Mutational analysis of a minibinder against a putative pre-16S rRNA nuclease

The target is a putative pre-16S rRNA nuclease from Chlamydiota.

Target sequence: MGRLLGIDYGEARIGLALSDPNGIIASPIKAIPAKKGLKETAQAIYAELSTLEPIEKIVIGLPLLLSGKESPSSTKVRELAKYLEEIANLPIVLWDERLTTAQVERTLKEANMSRKKRVRYIDAMAAGAILQNYLDAQSFSI

Starting binder sequence: QKRKEEEKERYKEVAKEFMKDMKKRFGFGDDDEEEFMEFFMLYLRLMYEKGNPDARFFLEYFLNQ

Modelled complex:
Amino acid sequence: MGRLLGIDYGEARIGLALSDPNGIIASPIKAIPAKKGLKETAQAIYAELSTLEPIEKIVIGLPLLLSGKESPSSTKVRELAKYLEEIANLPIVLWDERLTTAQVERTLKEANMSRKKRVRYIDAMAAGAILQNYLDAQSFSI
Amino acid sequence: QKRKEEEKERYKEVAKEFMKDMKKRFGFGDDDEEEFMEFFMLYLRLMYEKGNPDARFFLEYFLNQ
Repeated sequence: MGRLLGIDYGEARIGLALSDPNGIIASPIKAIPAKKGLKETAQAIYAELSTLEPIEKIVIGLPLLLSGKESPSSTKVRELAKYLEEIANLPIVLWDERLTTAQVERTLKEANMSRKKRVRYIDAMAAGAILQNYLDAQSFSI
Repeated sequence: QKRKEEEKERYKEVAKEFMKDMKKRFGFGDDDEEEFMEFFMLYLRLMYEKGNPDARFFLEYFLNQ
């Protein structure tokens, strides 16, 4: 069984996380800069993916509004997913992650983490949380 | 009971490998141990707050080390 890649899309930075080979636990791994275009951003993500152990599936957080309706960000995520699927030739799952990045930000601030550390960690932690939530919902992923 | 104890032992091994792998992949060096542990424990807390079923066990395991 291959690993899963988790993605937290942002206008400035892309958070990345990786599962273990058995699909049990997600680890934050890094954040990379977003590119000006979504196709170029997909190419940058693919370049990172090519440096990792084999990936069998990509999970991208879908930042819907609290109402469940599309946001500007969720529309961009859907477009990014199309480019990524074409480039990587892998299944792409869009996973509902309303409020994940804001929740991570609040958690880090409540723990008195410095702004410098929060900027370093927030996107990767959000990607980890998104991927972990997906794994937990599968229950039987090996 | 017996199944619960076997699951607990499995999760101890998973927790150890998770911590080690996360430290390595995120780029914490040996001189960054305090910063890494701060980051790691906050990630576990986030998992707990988001309802991950294993997070309580992981938090308790590492708090008691």

All structures and binding outcomes described here are computed predictions rather than measurements.

1. D54H makes a better predicted binder than the starting design and becomes the current lead. With Asp54 in its third helix, the binder cannot be placed reliably on the target, whereas His54 rests against target Ile24. A largely neutral ring probably suits this hydrophobic neighbor better than a carboxylate does.

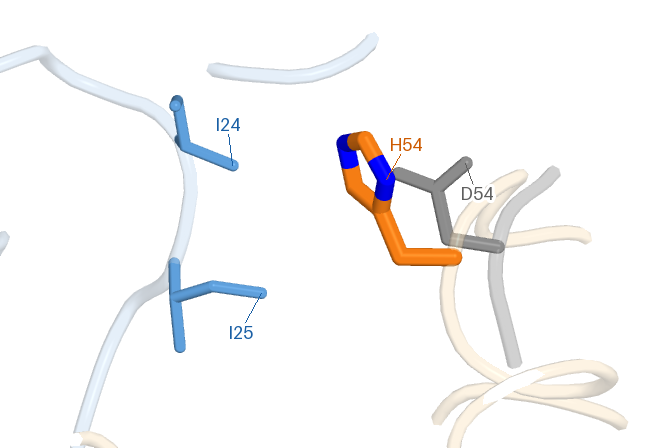
D54H beside target Ile24 and Ile25, with the old side chain in gray, the new one in orange and target residues in blue. Dashes in these pictures mark polar contacts in a single prediction; the text follows the consensus of the predictions, so the two can differ.

2. M47L is computed to be favorable and is carried forward. Both side chains reach from the second helix to target Gln132, while binder Tyr43 gains a contact with target Ala26. Leucine, being less flexible than methionine, may steady the local packing.

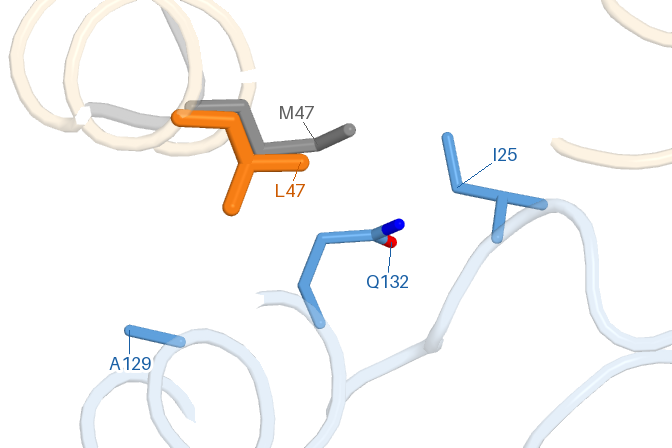
M47L with target Ile25, Ala129 and Gln132.

3. N52S is expected to help and joins the current lead. In the loop before the third helix, serine keeps asparagine's hydrogen bond to target Asp136 but no longer touches Gln132. Binder Leu47 now reaches target Ala129, while binder Glu35 stops leaning on target Tyr121. The shorter side chain may let the end of the second helix settle closer.

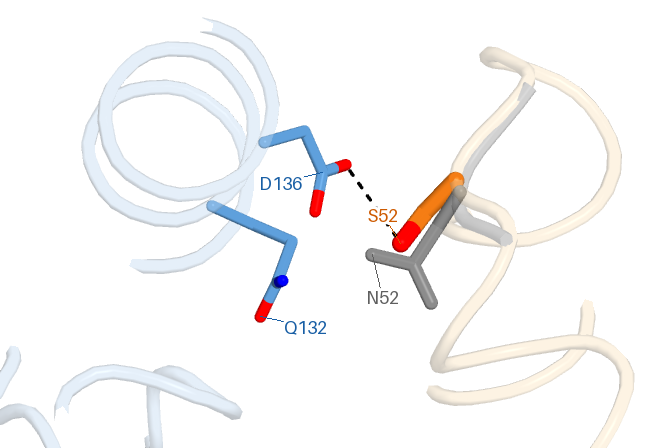
N52S with target Gln132 and Asp136.

4. The mutant combining F18Y, S52N, P53H and F58V is a poorer predicted binder and is discarded. Tyr18 adds a hydrogen bond to the backbone of target Ala26, and Asn52 regains target Gln132, but His53 makes no lasting contact. Val58 loses the hold that Phe58 has on target Ile24 and Ile25, and binder Val14 also leaves Ile24. Uncovering this hydrophobic pair could be costly, as could reversing N52S.

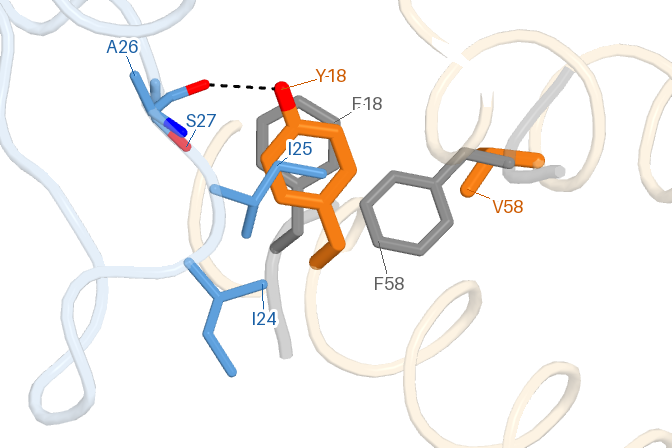
F18Y and F58V with target Ile24, Ile25, Ala26 and Ser27.

5. K50R leaves predicted binding about the same, so the current lead stands. Near the end of the second helix, arginine preserves the hydrogen bond to target Gln103 and the contact with Ala129. Lysine's salt bridge to target Glu97 disappears, which suggests that it contributes little.

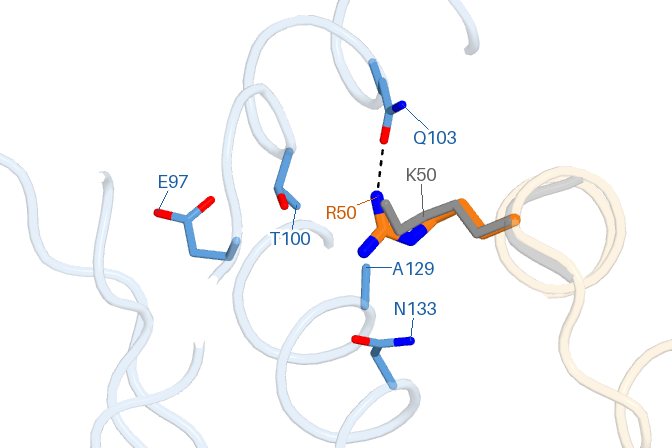
K50R with target Glu97, Gln103 and Ala129.

6. Together, Y43L and F58Y are computed to be strongly unfavorable, and neither is kept. In the current lead, Tyr43 hydrogen-bonds to the target backbone at Ala26 and Gly128 and nestles against Pro28 and Met125, while binder Phe58 covers target Ile24 and Ile25. The mutant has no dependable bound arrangement. Leucine cannot supply those hydrogen bonds, and Tyr58 could bring a hydroxyl to a nonpolar patch, so either mutation may be responsible.

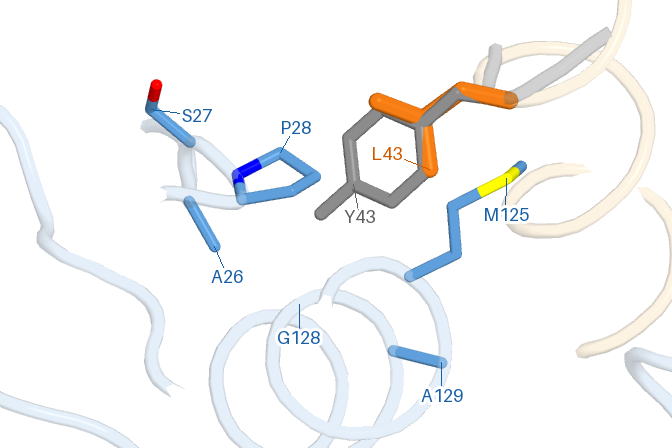
Y43L with target Ala26, Pro28, Met125 and Gly128.

7. R25Y is expected to hurt, and the current lead is unchanged. Arg25, in the first helix, lies against target Leu18 and Ile29 and pairs with Glu53, although it is also near the like-charged target Arg3. Tyrosine keeps both hydrophobic contacts and adds target Leu52. In this background, the lost salt bridge appears to outweigh the extra packing and the relief of repulsion.

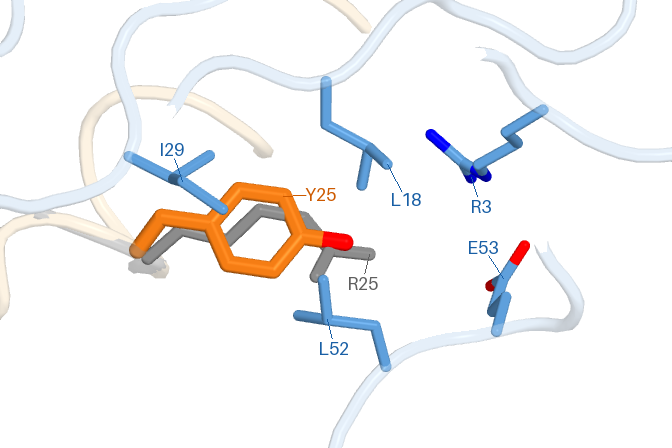
R25Y with target Arg3, Leu18, Ile29, Leu52 and Glu53.

8. F28V gives a poorer predicted binder and is dropped. Phe28 extends from the loop after the first helix to target Tyr121, which valine seems too short to reach. Binder Phe26 also loses target Ile29, and binder Glu38 loses target Met113. New contacts elsewhere, including a salt bridge from binder Glu35 to target Lys117, apparently do not compensate.

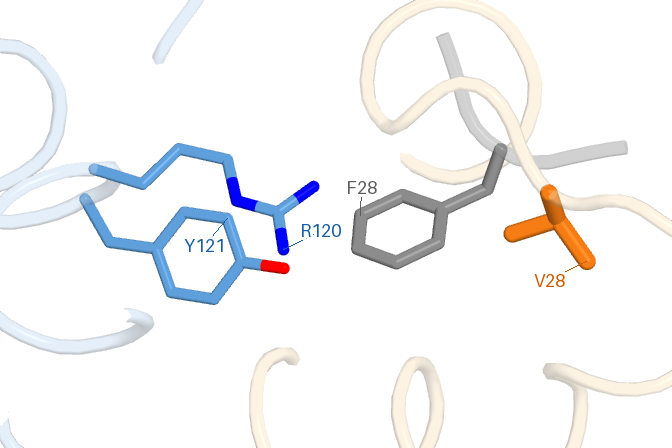
F28V with target Arg120 and Tyr121.

9. The combination of E17I, R25Y, F26M and K50R is computed to be favorable and becomes the current lead. Ile17 meets target Pro21, whereas glutamate has no stable partner. Met26 gives up target Arg120 but keeps phenylalanine's other contacts, and its backbone hydrogen-bonds to that of target Ile29. Binder Phe18 gains a backbone hydrogen bond with target Ser27. Tyr25 and Arg50 make the same contacts as in their single mutants. Since neither helps alone, the gain probably involves E17I or F26M, perhaps through closer seating of the first helix.

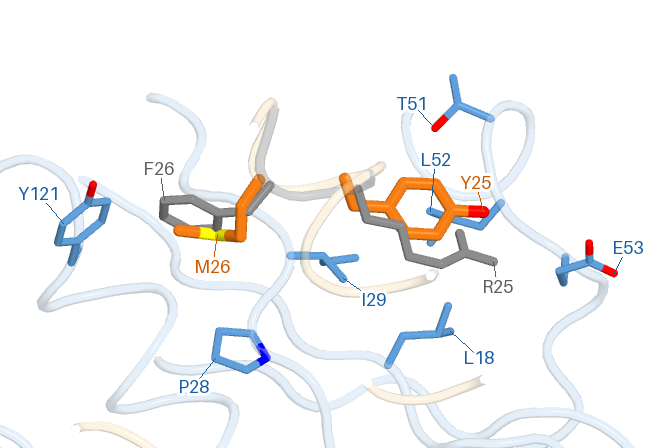
F26M and R25Y with target Leu18, Pro28, Ile29, Leu52 and Tyr121.

10. V14I is computed to be neutral and is not adopted. Either side chain in this first-helix position touches target Asp20, Asn22 and Ile24, so the extra carbon finds no new partner.

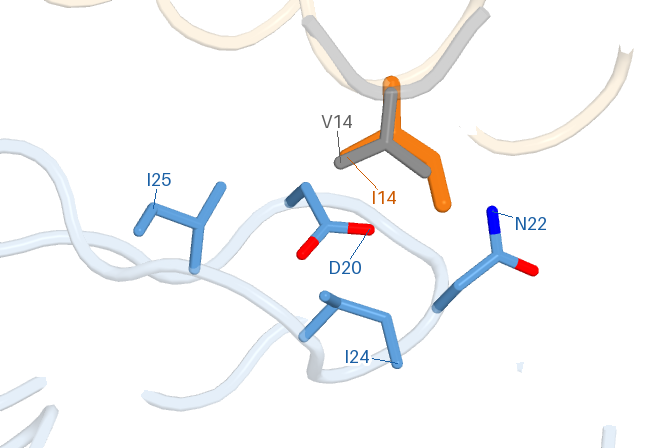
V14I with target Asp20, Asn22, Ile24 and Ile25.

11. With V14T, M26L, M37R and P53K, predicted binding hardly moves, and the current lead remains. Thr14 hydrogen-bonds to target Asn22, and Arg37, like methionine, stays clear of the target. Leu26 keeps target Pro28 and Ile29 but loses Tyr121, Ala124 and the backbone hydrogen bond. Lys53 only grazes target Asp136 and Phe140, on which proline rests. Gains such as binder His54 meeting target Asp136 may offset these losses.

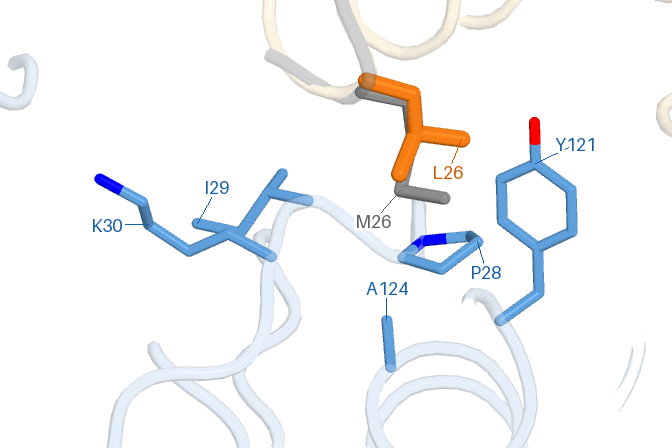
M26L with target Pro28, Ile29, Tyr121 and Ala124.

12. Pairing V14I with F39L yields a better predicted binder, and both are carried forward. Ile14 has the same partners as valine. In the second helix, Leu39 retains target Tyr121 but gives up phenylalanine's contacts with target Pro28 and Met125. Because V14I alone is neutral in this background, F39L appears to make the difference, by itself or with Ile14. The contacts, which only diminish, do not explain why.

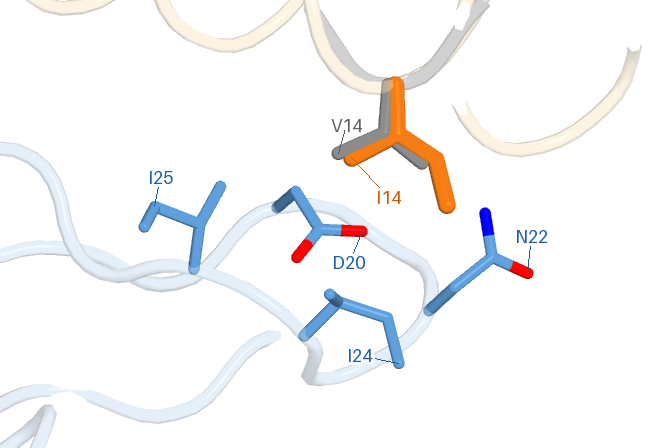
V14I with target Asp20, Asn22, Ile24 and Ile25.

13. L39V, L47H, R50K and P53N together are expected to hurt severely and are rejected. Val39 adds target Met125, but Asn53 leaves target Asp136 and Phe140. Lys50 merely touches target Gln103, losing arginine's hydrogen bond there, its contact with Ala129 and the salt bridge it now makes to Glu97. Binder His47 keeps leucine's neighbors, target Ala129 and Gln132, though a polar ring may be costly to bury there. No single cause can be isolated.

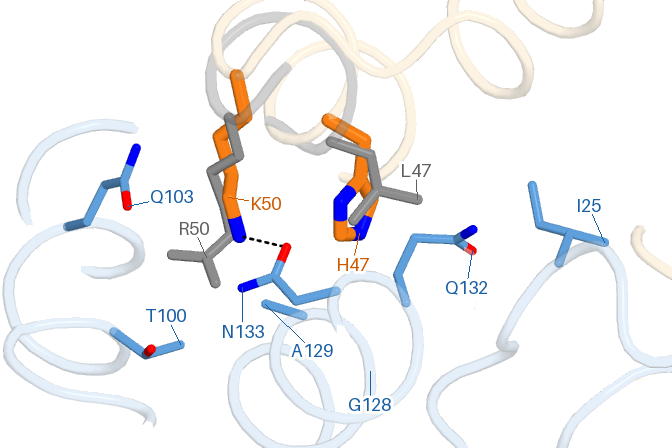
R50K and L47H with target Gln103, Ala129 and Gln132.

14. The mutant carrying M26V, L47H, R50L and F58I is a far poorer predicted binder and is set aside. Val26 scarcely reaches target Pro28, Ile29 and Tyr121 and lacks the backbone hydrogen bond. Leu50 retains only a packing contact with target Gln103, and Ile58 holds target Ile25 but not Ile24. Binder His47 again sits by target Ala129 and Gln132. Its presence in both this mutant and the previous one makes it a suspect, although it is untested alone.

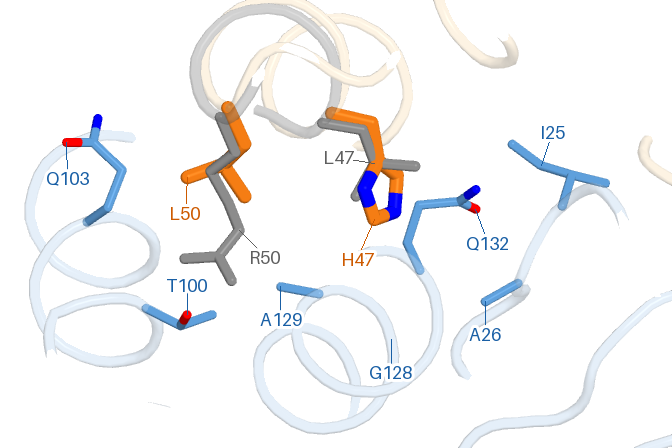
L47H and R50L with target Gln103, Ala129 and Gln132.

15. Y11I, F18I, L46F and R50S have little net effect on predicted binding and are not kept. Ile11 trades target Ile24 for Ile142, and Ile18 keeps target Ile25 but loses Ser27. Ser50 gives up all of arginine's contacts. The larger Phe46, still on target Val104 and Thr107, spreads onto Gln103 and Ala129 and may compensate by covering the vacated surface.

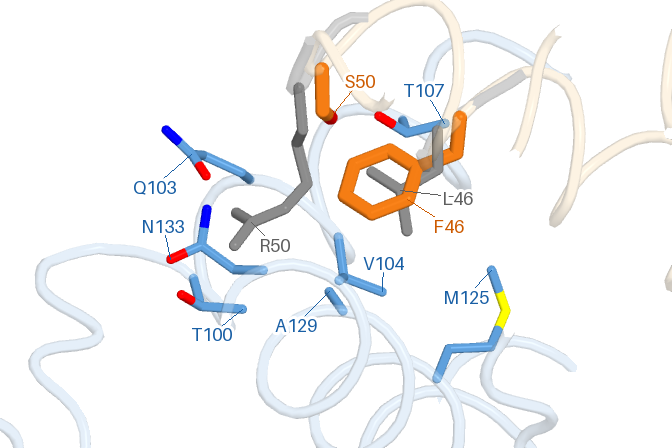
L46F and R50S with target Gln103, Val104, Thr107 and Ala129.

16. M26L alone is expected neither to help nor to hurt, so the current lead stands. Leucine stays against target Pro28 and Ile29 while losing Tyr121 and the backbone hydrogen bond to Ile29. Those interactions may be dispensable, or balanced by a new hydrogen bond from binder His54 to target Asp136.

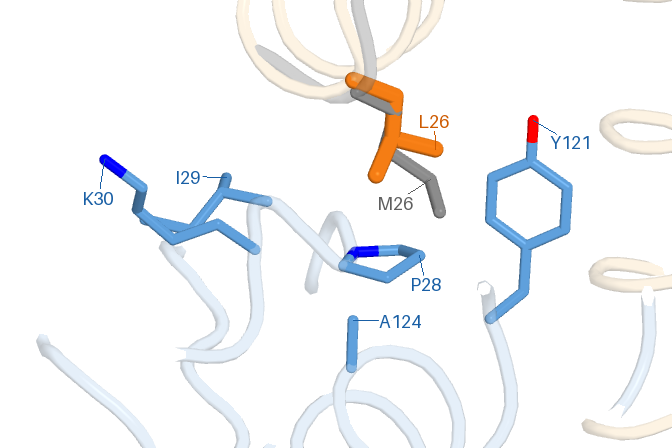
M26L with target Pro28, Ile29, Tyr121 and Ala124.

17. F18A is computed to be unfavorable and is discarded. The backbone hydrogen bond with target Ser27 survives, but the ring's packing against target Ile25 and Ser27 is gone. Along the same helix, binder Tyr11 and Ile14 lose target Ile24 and Asn22, respectively. Since isoleucine is tolerated in mutant 15, position 18 seems to need hydrophobic bulk more than aromaticity.

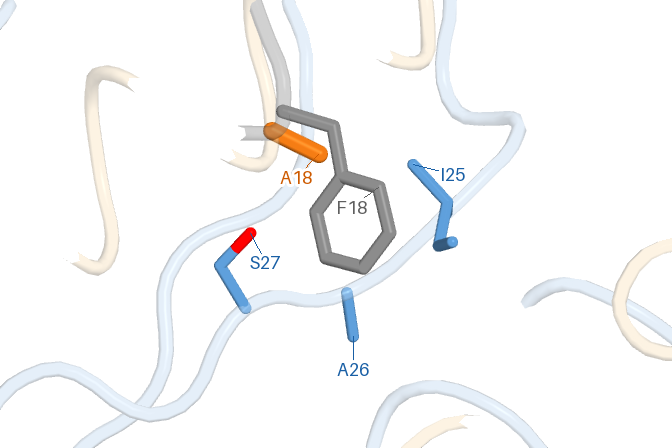
F18A with target Ile25, Ala26 and Ser27.

18. Combining R10F, M26L, E49R and F58I produces a better predicted binder, which becomes the current lead. Arg10 only brushes target Asn22, whereas Phe10 lies on target Ile24. Glu49 hardly meets target Thr107, whereas Arg49 forms a salt bridge with target Glu110. Leu26 keeps methionine's packing without the backbone hydrogen bond. Ile58 holds target Ile25 but, like binder Tyr11, leaves Ile24. The new ring and charge pair are plausible sources of the gain, although neither is tested separately.

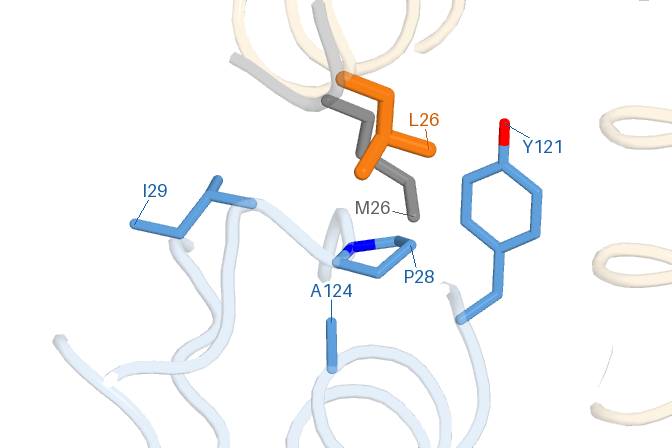
M26L with target Pro28, Ile29, Tyr121 and Ala124.

Mutant 18 is the best design overall and a far better predicted binder than the start, with a confidently modelled interface. It carries R10F, V14I, E17I, R25Y, F26L, F39L, M47L, E49R, K50R, N52S, D54H and F58I.

Final binder sequence: QKRKEEEKEFYKEIAKIFMKDMKKYLGFGDDDEEEFMELFMLYLRLLYRRGSPHARFILEYFLNQ

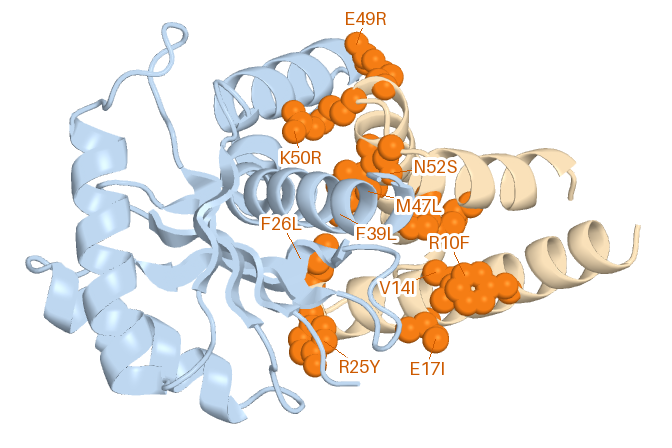
The final complex, with the target in pale blue, the binder in pale orange and side chains that differ from the start as orange spheres.

The predictions favor a binder that covers the target's stretch from Ile24 to Ile29 with sizeable, mostly hydrophobic side chains. Binder Phe10, Ile14, Phe18, His54 and Ile58 surround target Ile24 and Ile25, while binder Met22, Tyr25 and Leu26 cover target Pro28 and Ile29. Between these groups, binder Tyr43 combines ring packing with a hydrogen bond to the target backbone.

Against the target's helices, the predictions favor an aromatic residue at binder position 28 and leucine at 39, both facing target Tyr121, and leucine at 47, facing target Ala129 and Gln132. Leucine or phenylalanine at 46 covers target Val104. Polar residues complete the interface, with binder Ser52 bonding to target Asp136, binder His54 to target Ser139 and binder Arg49 to target Glu110. Position 50 appears more permissive.

The predictions argue against aspartate at binder position 54 and against small side chains at 18 or 28. Tyrosine at 25 is unfavorable alone and is accepted only alongside other mutations. Histidine at 47 and removal of Tyr43 also look best avoided, although that evidence comes only from combined mutations.